Student: The target is a glutaredoxin from Gammaproteobacteria, with this sequence: MKKVTIYSTRICPYCVRAKNFFDKKEIPYEDIMVDQDPEQLQTMMEKSQRQSVPQIFIGDYHVGGFDDLIEHDMDGKLEDLLKD
The starting design is a 69-residue minibinder: SKVYLIAGSPYAKDEDGEPVEMALIPDEGHDRYYLFYLMKEGSMRITPISKEEGERILKENPDYYEELQ

Here is the predicted structure of the unmutated complex.
């Protein structure tokens, strides 16, 4: 299963929702809190080309933010993205 | 690292023009601050600002709350 990475902050409702989404599906993820690590914030902005959190990656694929995550799920795309 | 919480800031507004909650986080390695602000929908936007602007914001908001990571 591909690695899920979530760039987040401590006080971000959409970040909490994204984490809850993966928790409910029992999908493990790496949580990178960018408010605690400016170097990771720069990495997120470079990889995603966005200046917002959350930013969700499945392997090298940039899913986007929370709304993009839900849209991918509703379109039935997440299972194939997670497959090795 | 320190986080400065500034409620109801006049420096950030949502799409309806309402003040949003924000956080100011120093990036000492690059001599600047990051301004994090909570959007109405629940995401956070992040804007780099100059050291001078960050210090001005703290000076103008003396009731801010300092948080440790």
């Amino acid at each position: 299963m591909k690695k899920v990475t979530i760039y987040s902050t401590r006080i971000c409702p959409y970040c909490v929702r994204a984490k809850n989404f993966f928790d409910k599906k029992e999908i493990p993820y790496e949580d990178i809190m960018v408010d605690q690590d400016p170097e990771q914030l720069q990495t997120m902005m470079e990889k995603s080309q966005r200046q917002s959190v959350p930013q969700i990656f499945i392997g090298d694929y940039h899913v986007g933010g929370f709304d993009d995550l839900i849209e991918h799920d509703m379109d039935g795309k997440l299972e194939d993205l997670l497959k090795d | 690292s320190k986080v400065y919480l500034i409620a109801g800031s006049p420096y950030a507004k949502d799409e309806d023009g309402e003040p949003v909650e924000m956080a100011l986080i120093p990036d000492e390695g690059h001599d600047r601050y990051y301004l994090f602000y909570l959007m109405k929908e629940g995401s956070m936007r992040i804007t780099p600002i100059s050291k001078e602007e960050g210090e001005r914001i703290l000076k103008e908001n003396p009731d801010y709350y300092e948080e440790l990571q």
Where does it sit?

Tutor: On a site formed by target residues T9 to Y14, the loop and helix from V34 to M45, and the Q51 to V53 loop. All structures and outcomes here are computed, not measured, and real binding may differ. Each candidate is compared with the incumbent, the best design so far.

Student: Assume the binder mutation I46L is introduced. Is binding predicted to drop?

Tutor: Yes, sharply. On strand 4, I46 rests against target L41, Q51 and S52 and shares a backbone hydrogen bond with Q51. With leucine, the binder cannot be placed reliably, which suggests that isoleucine's shape matters here.

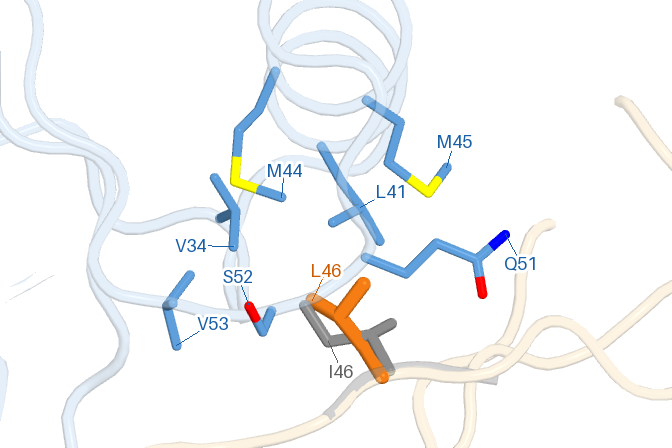
I46L near target L41, Q51 and S52, with the old side chain gray, the new one orange and target residues blue. Here and below, any dashes link polar atoms that lie close in one sampled model; the text counts only contacts that most of the models share.

Student: What is your best estimate for R45V: stronger, weaker or preserved binding?

Tutor: Preserved, by this estimate. Both side chains at this strand 4 position only graze target Q51 and S52, so little seems to be at stake. The incumbent stays.

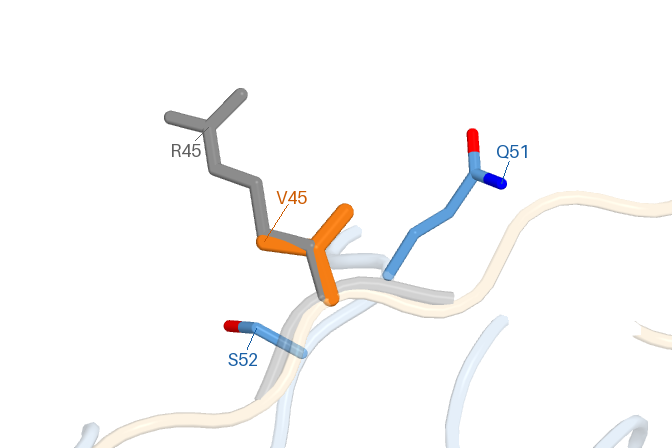
R45V beside target Q51 and S52.

Student: Does A23L impair binding?

Tutor: No, predicted binding improves greatly, and this candidate becomes the incumbent. A23, on strand 2, makes no lasting target contact, whereas leucine reaches target T9, I11 and D35. It probably buries surface that alanine is too short to cover.

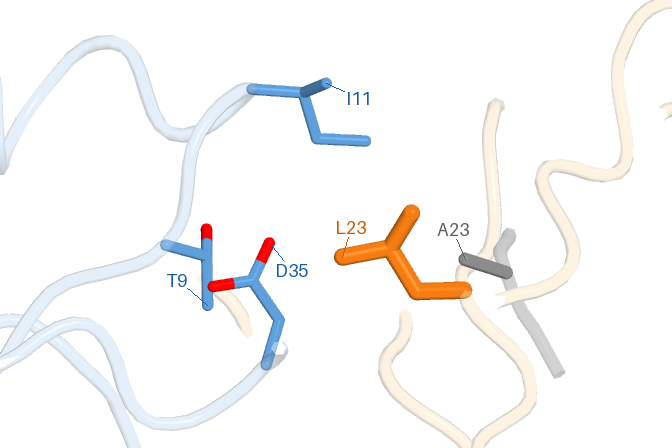
A23L with target T9, I11 and D35.

Student: True or false: L23F would cost the binder some binding.

Tutor: True, a large loss is predicted. Phenylalanine keeps target I11 and D35 but loses T9. Binder Y34 gains a hydrogen bond to target Q42, and binder E67 a salt bridge with target R10, without making up the difference. The rigid ring likely fits less well than leucine.

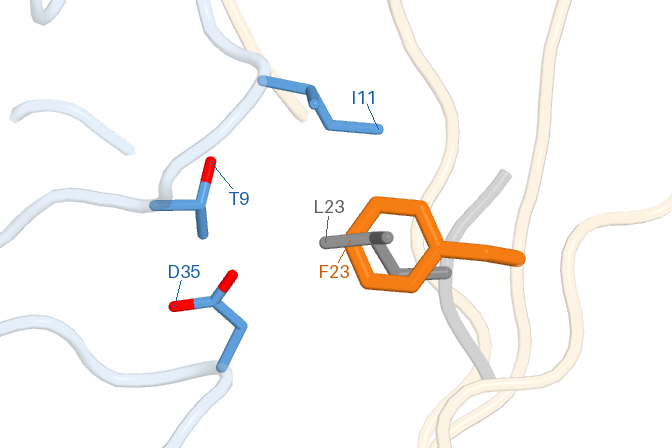
L23F with target T9, I11 and D35.

Student: Statement: E21F+Y34F would impair recognition of the target. True?

Tutor: True, and severely, as modelled. Loop position 21 goes from brushing target I11 to lying against it. On strand 3, F34 keeps target L41 and M45 and adds P38, which binder D27 stops touching. Binder E67 again pairs with target R10. These contacts don't clearly explain the loss, and neither mutation can be blamed separately.

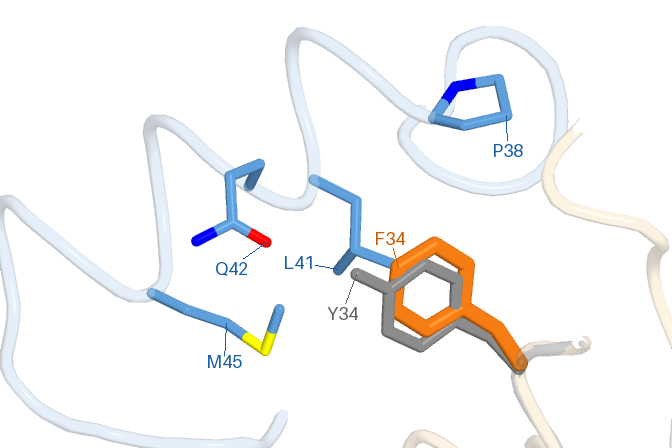
Y34F among target P38, L41, Q42 and M45.

Student: Suppose F36Y is introduced. Is binding predicted to fall?

Tutor: Yes, steeply. F36, on strand 3, nestles against target T9, V34 and L41. Tyrosine touches T9 and D35 and hydrogen-bonds to the V34 backbone, but leaves L41. Although binder E41 gains a backbone hydrogen bond to target Y14, binder Y34 loses target M45, and binder I46 loses its packing against Q51 and S52. Accommodating the hydroxyl may unsettle the hydrophobic patch.

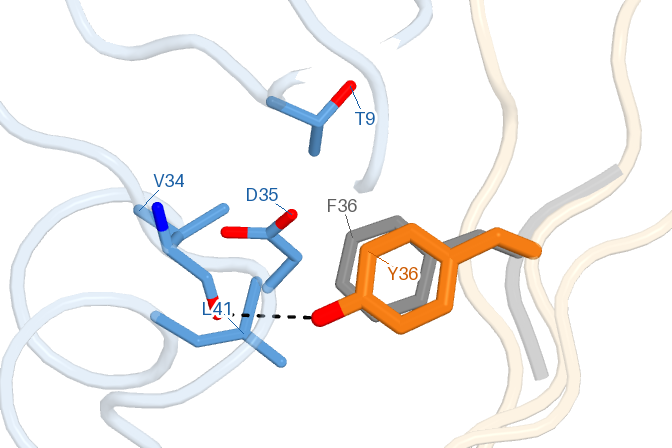
F36Y among target T9, V34, D35 and L41.

Student: Would you estimate that S43T strengthens, weakens or preserves binding?

Tutor: Weakens it greatly, by this estimate. S43, on strand 4, skims target C12, Y14 and V53. Threonine presses against Y14, and binder Y34 and E41 gain hydrogen bonds, so the contacts offer no clear explanation. Perhaps the extra methyl crowds a close approach between the chains.

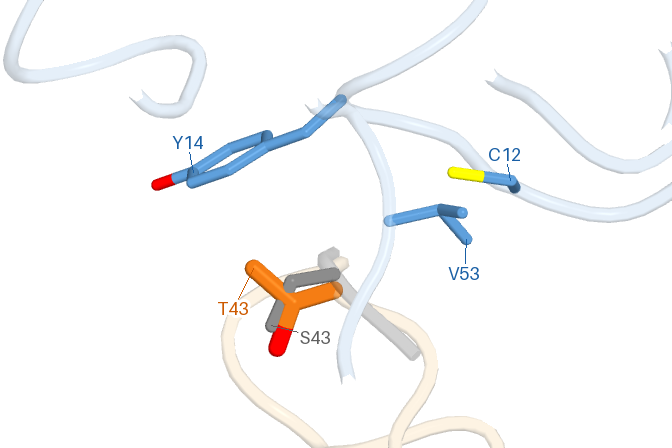
S43T near target C12, Y14 and V53.

Student: Does G42Y impair binding?

Tutor: Yes, predicted binding is badly impaired. G42, on strand 4, shares a backbone hydrogen bond with target Y14. Tyrosine keeps it and adds packing against P13 and Y14, while binder Y34 bonds to target Q42. However, binder E41 loses target Y14, and binder D27 loses target P38. The backbone here may need glycine's flexibility or small size.

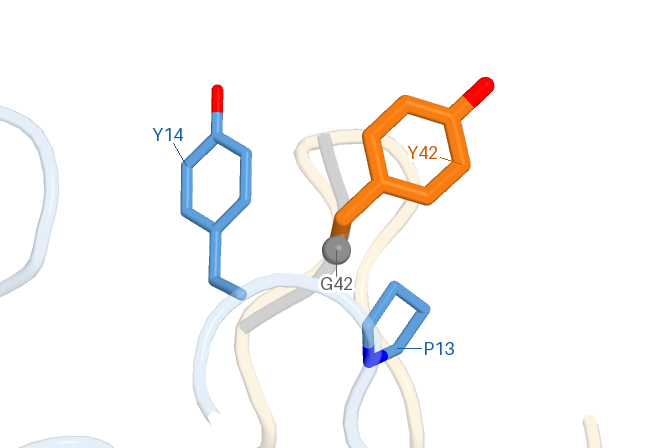
G42Y beside target P13 and Y14.

Student: True or false: L38A+S43T would cost some binding.

Tutor: True, a great deal is predicted to go. In the incumbent, L38 on strand 3 covers target P13, and S43 lies near target Y14. The candidate has no dependable bound arrangement. S43T is already harmful alone, and shortening L38 plausibly removes further support.

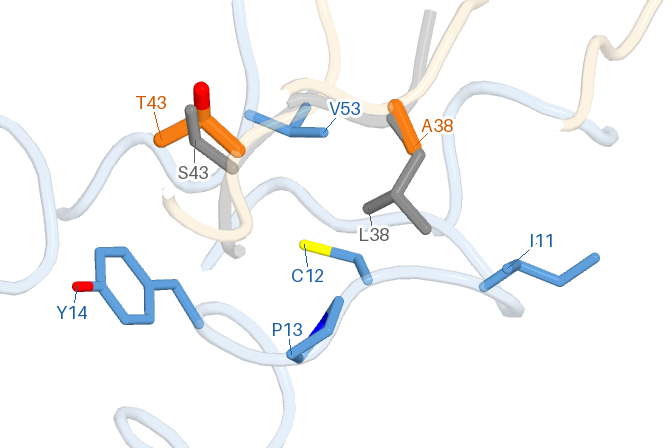
L38A+S43T near target I11, C12, P13, Y14 and V53.

Student: Statement: I25L+P62K would impair recognition. True?

Tutor: Not true; recognition is predicted to improve, and both mutations enter the incumbent. On strand 2, L25 keeps isoleucine's contact with target D35 and adds P38, while binder F36 also reaches D35. Loop position 62 has no persistent target contact with either residue. That points toward I25L, but the pair doesn't isolate it.

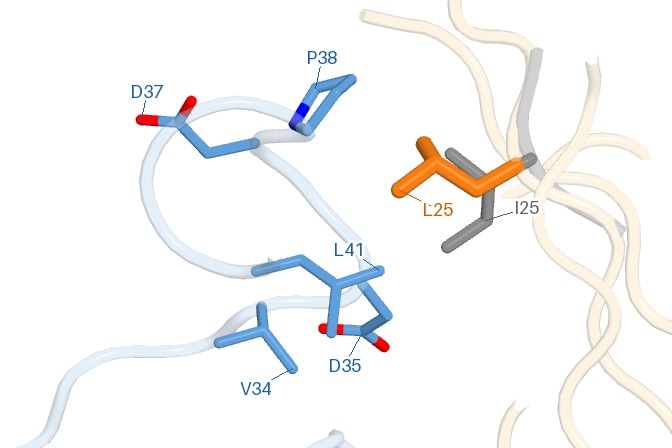
I25L near target V34, D35 and P38.

Student: Assume G29K is introduced. Is binding predicted to drop?

Tutor: No, it's predicted to rise, making this the incumbent. G29 sits in a loop without holding the target, whereas lysine forms a salt bridge with target E39. Binder D27, H30 and Y34 also gain hydrogen bonds to target Q42, so the charge pair may settle this region against the helix.

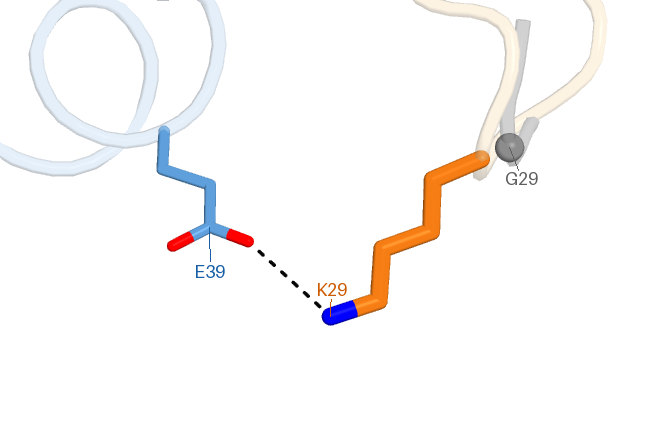
G29K with target E39.

Student: Could you estimate whether A7E strengthens, weakens or preserves binding?

Tutor: Preserves it, by this estimate. Neither residue at this loop position engages the target steadily, so the added charge presumably has little to act on. A7 stays.

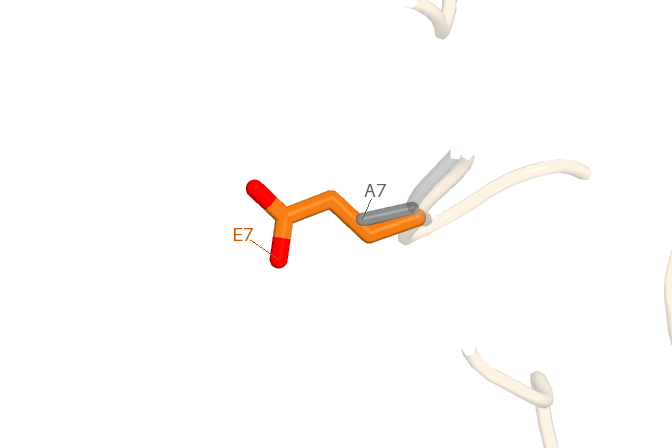
A7E, with no target residue close enough to be drawn.

Student: Does H30N impair binding?

Tutor: No; predicted binding is left about intact. Loop residue H30 hydrogen-bonds to target Q42, which asparagine hardly reaches. That bond seems dispensable, perhaps because binder D27 and Y34 also engage Q42. The incumbent keeps H30.

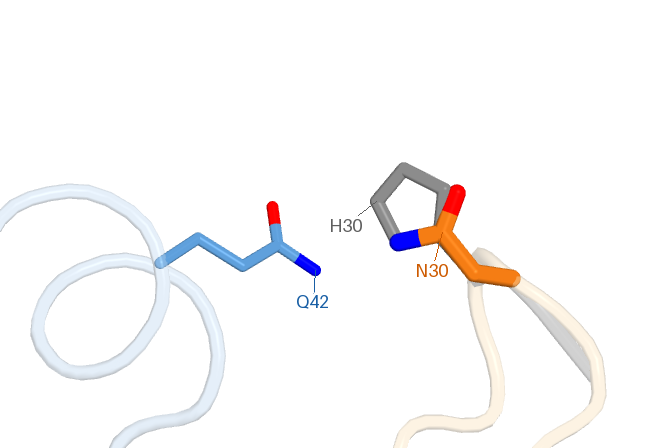
H30N with target Q42.

Student: True or false: E41A would cost the binder some binding.

Tutor: False; binding is expected to hold level. Like glutamate, alanine in this loop leans on target Y14, and it adds a backbone hydrogen bond there. The charge appears unnecessary, but with no clear gain, E41 stays.

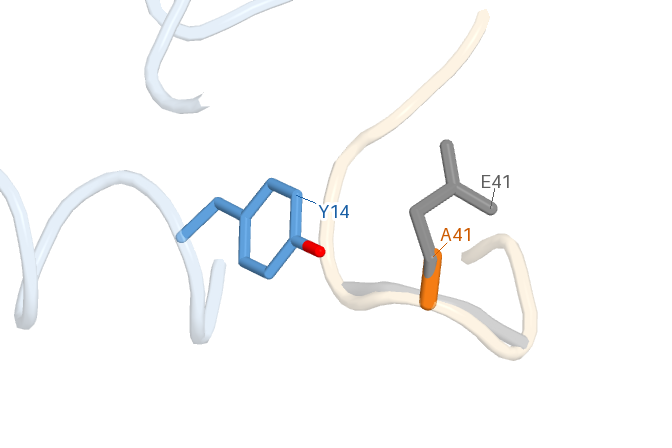
E41A beside target Y14.

Student: Statement: L38I+E41F would impair recognition. True?

Tutor: True, modelled recognition is impaired. I38 retains target P13 and adds I11, while F41 stays against target Y14 and gains a backbone hydrogen bond to it. The contacts don't account for the decline, and either mutation or both could be responsible.

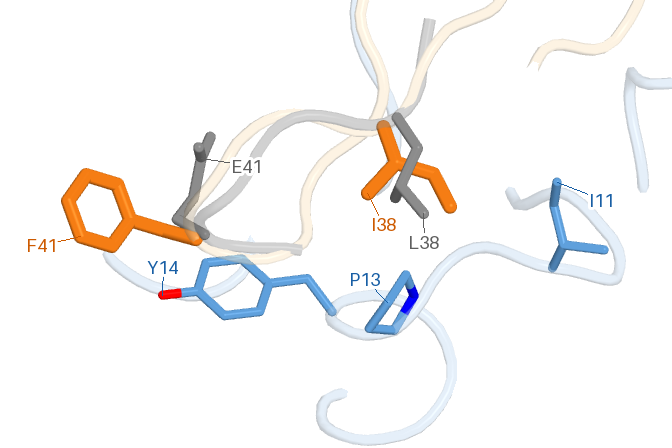
L38I+E41F near target I11, P13 and Y14.

Student: Suppose L25Y is introduced. Is binding predicted to drop?

Tutor: Yes, it's predicted to drop. Tyrosine keeps leucine's contacts with target D35 and P38, adds Q36 and D37, and hydrogen-bonds to the D37 backbone. Yet binder L23 loses target T9, and binder D27 and H30 lose their bonds to target Q42. The larger ring may gain its contacts by displacing its neighbours.

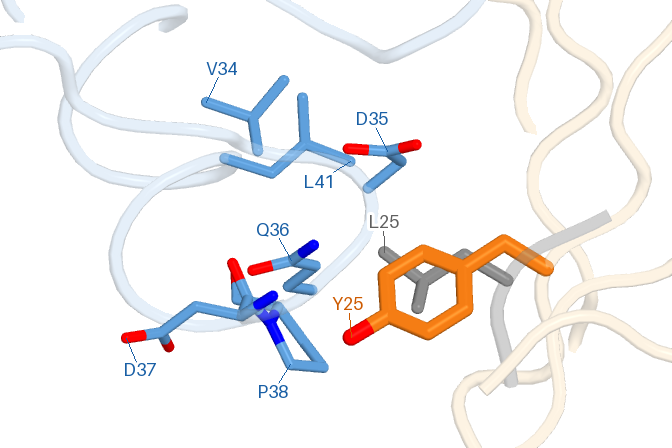
L25Y near target D35, Q36, D37 and P38.

Student: Which design ranks best overall?

Tutor: The one carrying A23L+I25L+G29K+P62K, which has a confidently modelled interface and is predicted to bind far better than the start. Its sequence is: SKVYLIAGSPYAKDEDGEPVEMLLLPDEKHDRYYLFYLMKEGSMRITPISKEEGERILKENKDYYEELQ

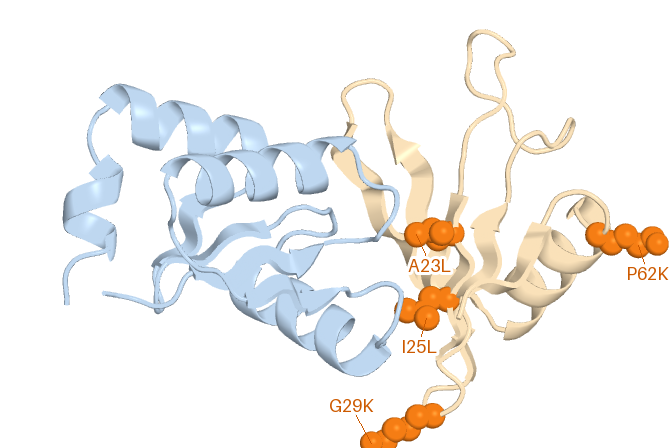
The whole final complex, with the target pale blue, the binder pale orange and side chains that differ from the start as orange spheres.

Student: So what does this target want from a binder?

Tutor: The predictions favor a strand whose backbone hydrogen-bonds to the target: binder G42, M44 and I46 pair with target Y14, V53 and Q51, respectively. Around it they favor closely fitted, largely hydrophobic side chains: L23 against target T9, I11 and D35, F36 and I46 around target L41, Y34 on target L41 and M45, and L38 on target P13. At the edge, they favor lysine at binder position 29, opposite target E39, and probably leucine at 25.

They disfavor aromatic rings at binder positions 23, 25 and 42, and even conservative mutations such as F36Y, S43T and I46L. Binder positions 7, 30 and 45 tolerate the mutations discussed, and 41 accepts alanine. Throughout, predicted binding seems to depend more on how a side chain fits with its neighbours than on how much of the target it touches.